Q: The target is a co-chaperone DjlA N-terminal domain-containing protein from Gammaproteobacteria, with this sequence: MKTETLDVIVKIAACVCGKDGIISQMEEESIYNTITSKSSNYTLEFFNKAIDDFFDENLQLEDYLEKVKILGIHEFVIYLCEVSASADGLDIKENIALNKVKLILGDKL

The starting binder is a nanobody, numbered sequentially along its chain: QVQLVESGGALVQPGGSLRLSCAASGFTVSSYRPRWYRQAPGKEREWVAGMSGFTPFGSYEDSVKGRFTISRDDARNTVYLQMNSLKPEDTAVYYCNVINGGNYWGQGTQVTVSS

This is the structural model for those sequences.
Amino acid sequence: MKTETLDVIVKIAACVCGKDGIISQMEEESIYNTITSKSSNYTLEFFNKAIDDFFDENLQLEDYLEKVKILGIHEFVIYLCEVSASADGLDIKENIALNKVKLILGDKL
Amino acid sequence: QVQLVESGGALVQPGGSLRLSCAASGFTVSSYRPRWYRQAPGKEREWVAGMSGFTPFGSYEDSVKGRFTISRDDARNTVYLQMNSLKPEDTAVYYCNVINGGNYWGQGTQVTVSS
């Protein structure tokens, strides 16, 4: 998977975990570990840059989802969001964001 | 009152070193992601370095890799930028920033690299 695509997937997970709030250390680490287990070429340097860009870009979850909507990676994106948001307990805002990811990317094509 | 205060900017010869400090008050820096930006005359502000929330390792813009090191001292509530092998191209106002739960900026400190 291209580094550019992995960067967007990281930002989607960051949106879900930190929707209008804080990404906890446990959530951030869970995103990193899950991404690198799928793609061993994705470095900590790429990950840190993607997270910093996420904060600087200040885009909405929907904006990132549109970038991957036509790619055949929906199951992995949903899995990553579920695992990372659950890393320190899923709250109601994270659950709402997770449901939006499922709706937009959806198994219902 | 929430505040970031930078210090350590100076005039230095090419090849020299400087250490910038960024002291935080009114909040705990360990809860945030510390970053350094710079703005050269006539240019847009650019990201220089940042730290993740779960490792002590920094990430760097390509032109400063191997020369600059970001760090933090949570006990002193302070963020640092060690700058080595300085070049005239590093001349800029350097800004400390923290993000993740808030977005706070320092006032900037001038670094000038000139013979």

Where do they meet?

A: All structures and binding effects here are computed, not measured. The site is mostly helical and rich in acidic residues, including target E28, E45, D52 and D56. Target Y32, L44, F47, I51 and F55 offer hydrophobic surface, and a loop runs from D20 to S24. The binder uses its three CDR loops and some framework residues.

Q: Does R35->G, in CDR1, leave binding unchanged?

A: No, predicted binding drops sharply. Binder R35 forms a salt bridge with target D56, rests against D52 and hydrogen-bonds to its backbone. Glycine has no side chain to do any of this, and no reliable pose emerges.

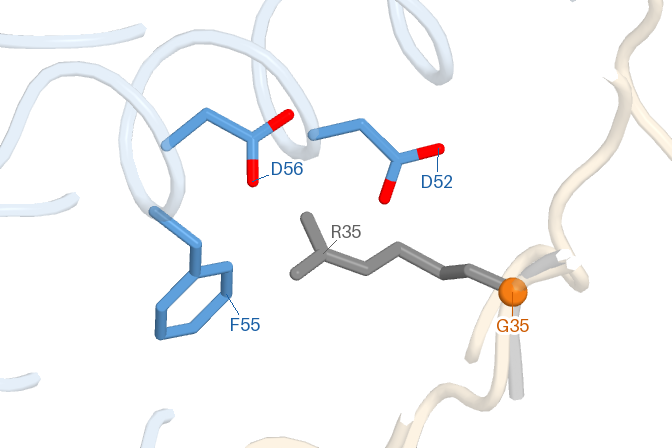
R35->G laid onto the earlier pose near target D52, F55 and D56, with the old side chain gray, the new residue orange and the target blue. Only one of the repeated predictions is pictured each time, with dashes for its possible hydrogen bonds; a bond that most other predictions lack is treated as absent in the text.

Q: How would you describe the impact of R35->L?

A: Strongly negative, most likely, and the predicted pose is uncertain. Leucine offers bulk but no charge or side-chain hydrogen bonds, which suggests that filling the space beside target D52 and D56 is not enough.

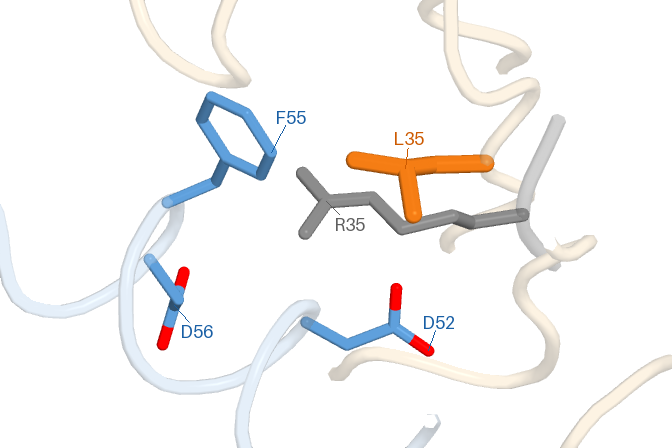
R35->L beside target D52, F55 and D56.

Q: With G53->L in CDR2, would the binder hold on more firmly?

A: Yes, much more firmly, by prediction. Glycine offers only a backbone hydrogen bond to target E28. Leucine keeps it and lies against target Q25 and E28, though binder N100 loses its packing with target F55. Even polar side chains have carbon stems, and covering them probably supplies the gain. This becomes the best design so far.

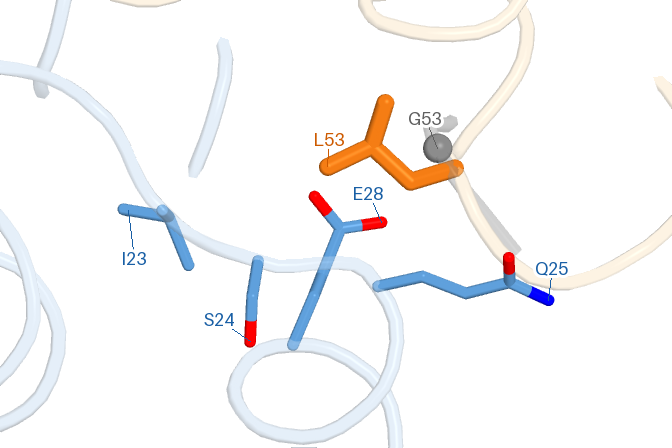
G53->L with target I23, S24, Q25 and E28.

Q: Would R35->F/S59->R make a stronger or weaker candidate?

A: Far weaker, it seems, with no dependable pose predicted. Phenylalanine cannot replace R35's salt bridges to target D52 and D56. In CDR2, a long arginine displaces the serine that touches target E45 and hydrogen-bonds to N48. The earlier steps cast suspicion on position 35, but the two effects cannot be separated.

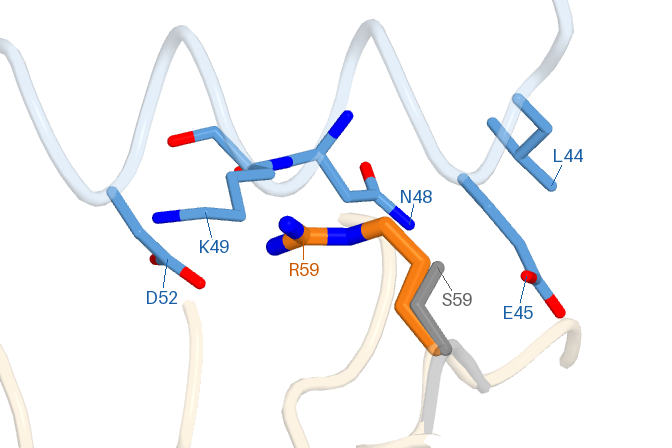
S59->R laid onto the earlier pose near target L44, E45, N48, K49 and D52.

Q: Is S52->E, in CDR2, bad news for binding?

A: Yes, very bad news in the prediction. The binder's serine only grazes target E28 and N48, and with glutamate no convincing pose is found. A negative charge so near target E28 is plausibly repelled.

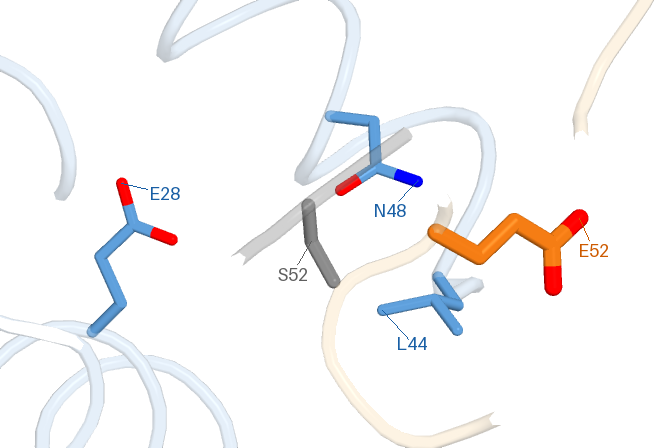
S52->E near target E28, L44 and N48.

Q: Verdict on F54->Y, also in CDR2?

A: Predicted to be highly detrimental. Binder F54 nestles among target Q25, E28, E29, Y32 and F47. Tyrosine loses Q25 and F47, although the backbone of binder L53 gains a hydrogen bond to Q25. The added hydroxyl may keep the ring from seating as well.

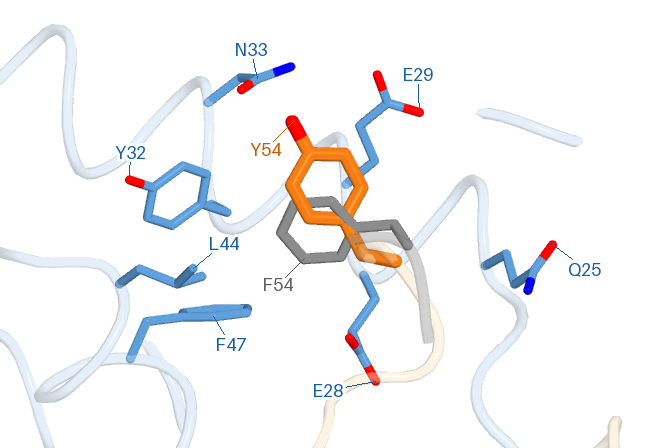
F54->Y among target Q25, E28, E29, Y32, L44 and F47.

Q: Does S52->L leave binding unchanged?

A: No, predicted binding goes up. Where serine hardly reaches, leucine fits against target E28, F47, N48 and I51. Binder F54 gains contact with target L44 and a backbone hydrogen bond to E28, while binder R33 gives up its bonds to target N48 and D52. This partly hydrophobic hollow apparently welcomes uncharged bulk. The change joins G53->L in the best design so far.

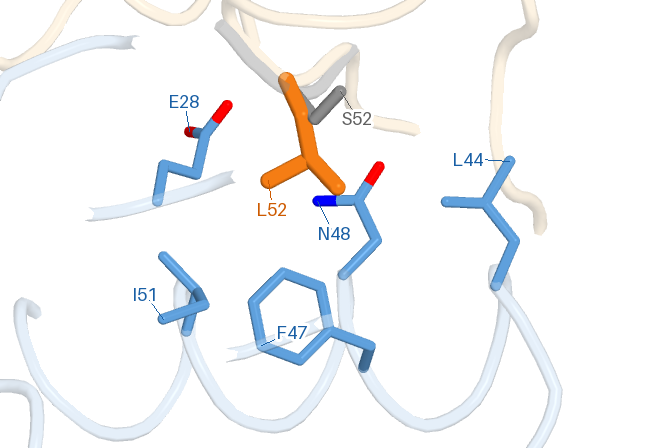
S52->L with target E28, L44, F47, N48 and I51.

Q: What is the impact of L53->N?

A: Very negative, most likely. In the model, asparagine keeps the backbone hydrogen bond to target E28 and adds one to Q25, but no longer packs against E28. Binder R33 gains bonds to target N48 and D52, while binder R35, F54 and S59 each lose some packing. The new polar contacts do not seem to repay the lost hydrophobic cover.

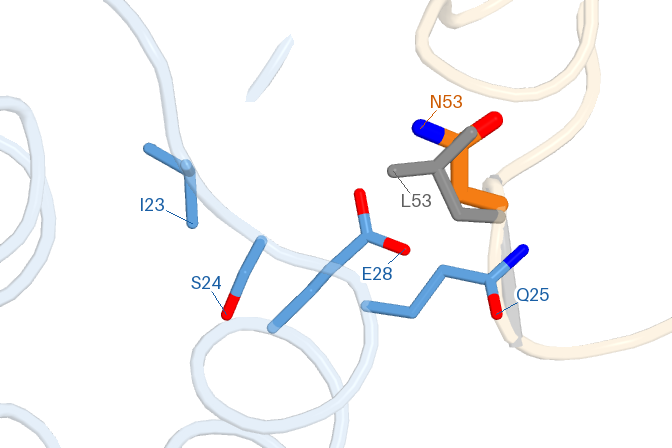
L53->N with target I23, S24, Q25 and E28.

Q: Would R35->D give a firmer hold?

A: No, a far looser one is predicted, without a trustworthy pose. Arginine pairs with target D52 and D56, whereas aspartate brings a like charge to them, so attraction presumably turns into repulsion.

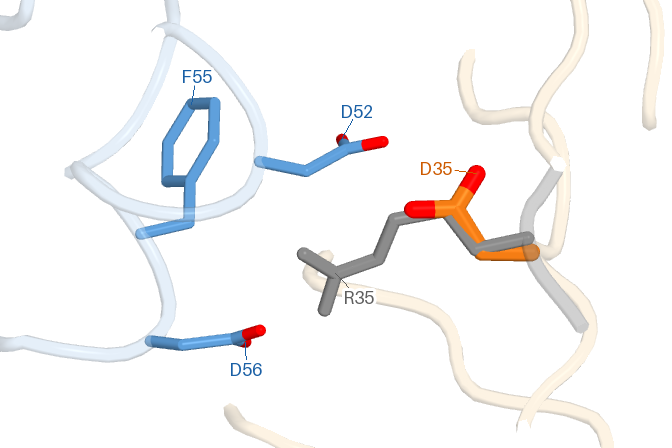
R35->D laid onto the earlier pose near target D52, F55 and D56.

Q: Is F57->H/G102->E a stronger or weaker candidate?

A: Stronger, the prediction suggests. Binder position 57, in CDR2, just brushes target L44 with either ring, and position 102, in CDR3, has no lasting target contact before or after. The contacts do not explain the gain, and neither change can be credited alone. Both enter the best design so far.

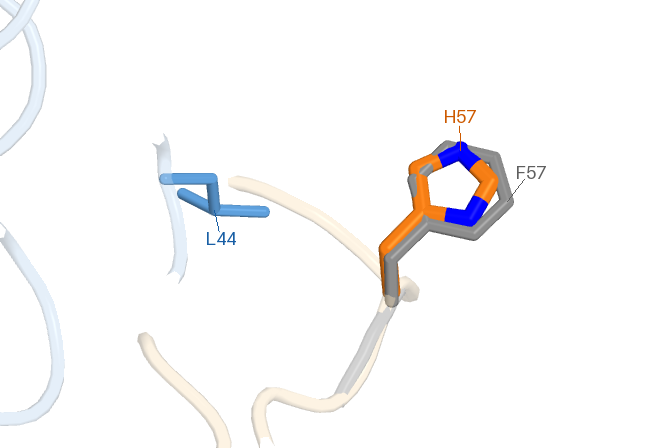
F57->H beside target L44.

Q: Is R35->K bad news?

A: Yes, predicted binding falls steeply. Lysine keeps the packing and salt bridge with target D52, but loses D56 and the hydrogen bond to D52's backbone. Framework Y37 also loses its hydrogen bond to target D56, and W47 its packing against K49 and D52. Small gains at binder G50 and L52 do not compensate. Charge alone seems insufficient: arginine's longer reach and broad guanidinium group can span both aspartates.

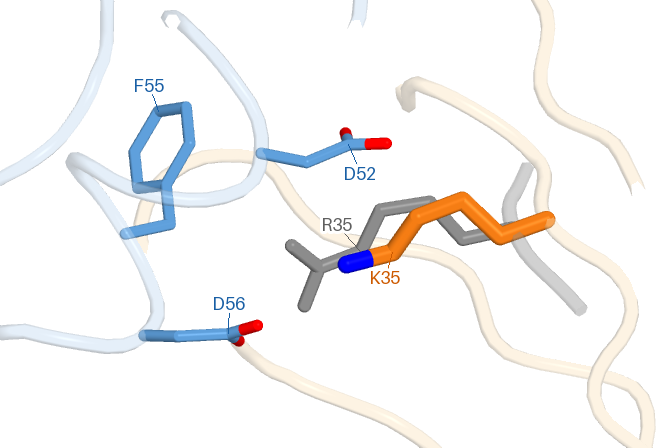
R35->K beside target D52, F55 and D56.

Q: Verdict on G101->A, in CDR3?

A: Neutral, by prediction. Alanine keeps the backbone-to-backbone hydrogen bond with target G21 and adds contact with I22, while binder L52 reaches target L44. However, binder R35, Y37 and W47 each give up an interaction. Gains and losses may cancel, and glycine stays.

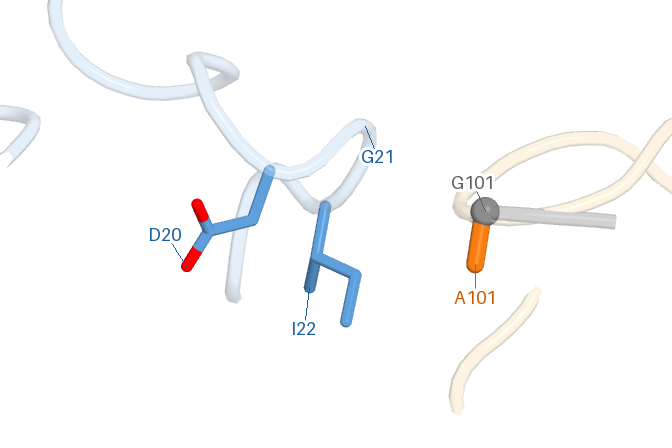
G101->A against target D20, G21 and I22.

Q: Does L53->N leave binding unchanged now that H57 and E102 are present?

A: No, predicted binding again goes far down. Asparagine adds hydrogen bonds to target Q25, as does the backbone of binder S30, but the packing against target E28 disappears again. Binder R33 trades target I23 for I51 and D52, and binder R35 and Y37 lose hydrogen bonds. In both backgrounds, leucine's nonpolar surface appears more valuable than extra polar bonds.

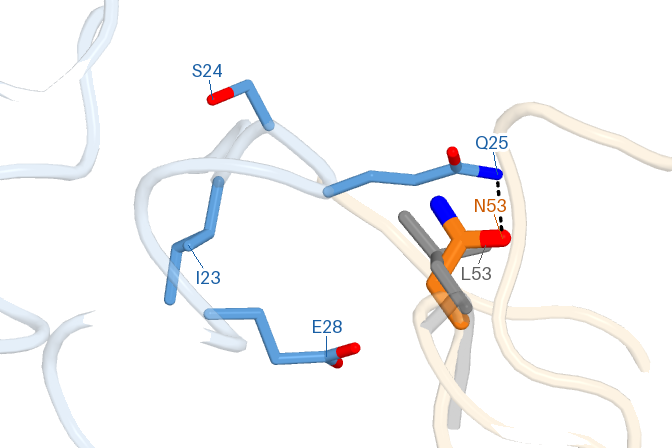
L53->N in the updated binder, with target I23, S24, Q25 and E28.

Q: How would you describe the impact of P34->V/I99->V?

A: Strongly negative, the prediction indicates. Binder position 34, in CDR1, makes no steady target contact with either residue, and position 99, in CDR3, stays against target F55. Binder R33 exchanges its hydrogen bond to target I23 for bonds to N48 and D52. Proline may hold the backbone between R33 and R35 in shape, but this step alone cannot assign the loss.

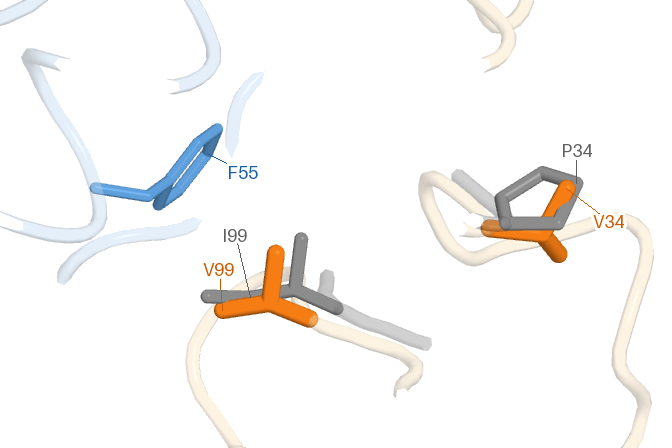
P34->V/I99->V, with target F55 drawn.

Q: Would V29->I/I99->V grip more firmly?

A: No, the expected grip is about the same. Binder position 29, in CDR1, stays clear of the target, and valine at 99 still meets target F55. The pair is not kept.

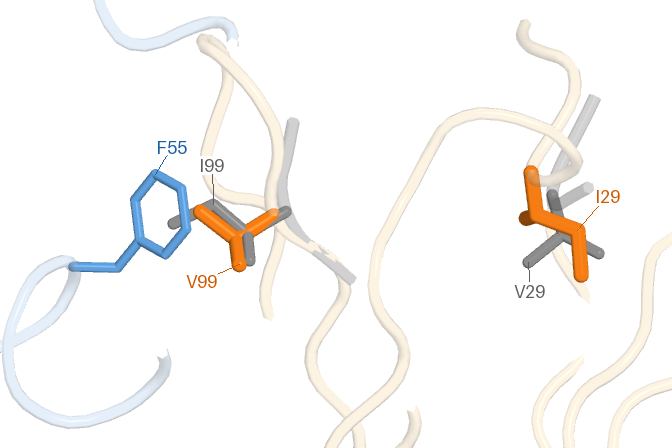
V29->I/I99->V, with target F55 drawn.

Q: Is I99->V alone a stronger or weaker candidate?

A: Neither; it is predicted to be equivalent, so isoleucine stays. Valine is a carbon shorter but still reaches target F55. This points to P34->V as the likely cause of the earlier drop, although it is never tried alone.

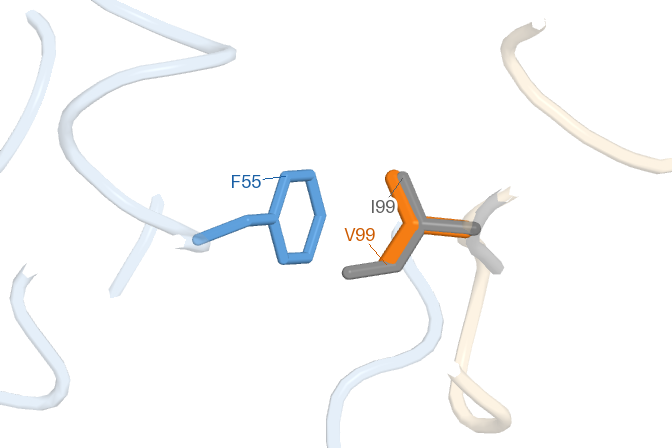
I99->V against target F55.

Q: Is V29->I alone bad news?

A: No, the prediction is neither good nor bad. Neither residue engages the target, so the extra carbon has no evident role at the interface. Valine stays.

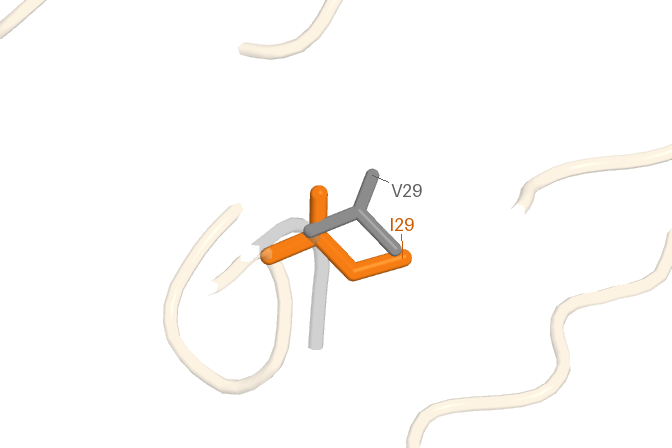
V29->I, with no target residue close enough to draw.

Q: Verdict on T28->P/I99->V?

A: Predicted to be neutral, and not carried forward. Binder position 28, in CDR1, has no stable target contact as threonine or proline, and position 99 keeps its packing with target F55.

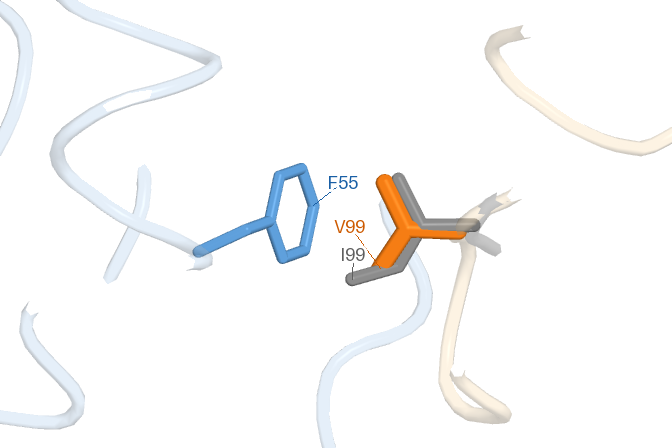
I99->V from the T28->P/I99->V variant, beside target F55.

Q: Which design is best overall?

A: The one carrying S52->L/G53->L/F57->H/G102->E. It is predicted to bind far better than the start, and its interface is modelled with confidence. Its sequence is: QVQLVESGGALVQPGGSLRLSCAASGFTVSSYRPRWYRQAPGKEREWVAGMLLFTPHGSYEDSVKGRFTISRDDARNTVYLQMNSLKPEDTAVYYCNVINGENYWGQGTQVTVSS

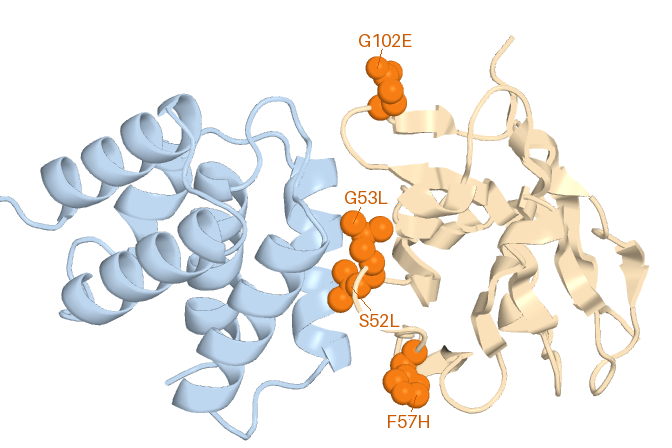
The whole final complex, with the target pale blue, the binder pale orange and side chains that differ from the start as orange spheres.

Q: What does this target want from a binder?

A: The predictions favor arginine at binder position 35, bridging target D52 and D56, with framework Y37 and W47 bonding to those aspartates alongside it. Every replacement tried fares badly, even lysine. Binder R33 pairs with target E28, and the proline between the arginines seems worth keeping.

In CDR2 they favor hydrophobic side chains: leucine at 52 against target F47, N48 and I51, leucine at 53 over target Q25 and E28, and phenylalanine at 54 reaching target Y32 and L44. In CDR3, isoleucine or valine at 99 serves for target F55, while binder N100 and G101 hydrogen-bond to the backbone of the target's loop. H57 and E102 are favored as a pair, for reasons the contacts leave open.

The predictions argue against acidic residues at binder positions 35 and 52, a hydroxyl on the ring at 54, and trading leucine's packing at 53 for hydrogen bonds.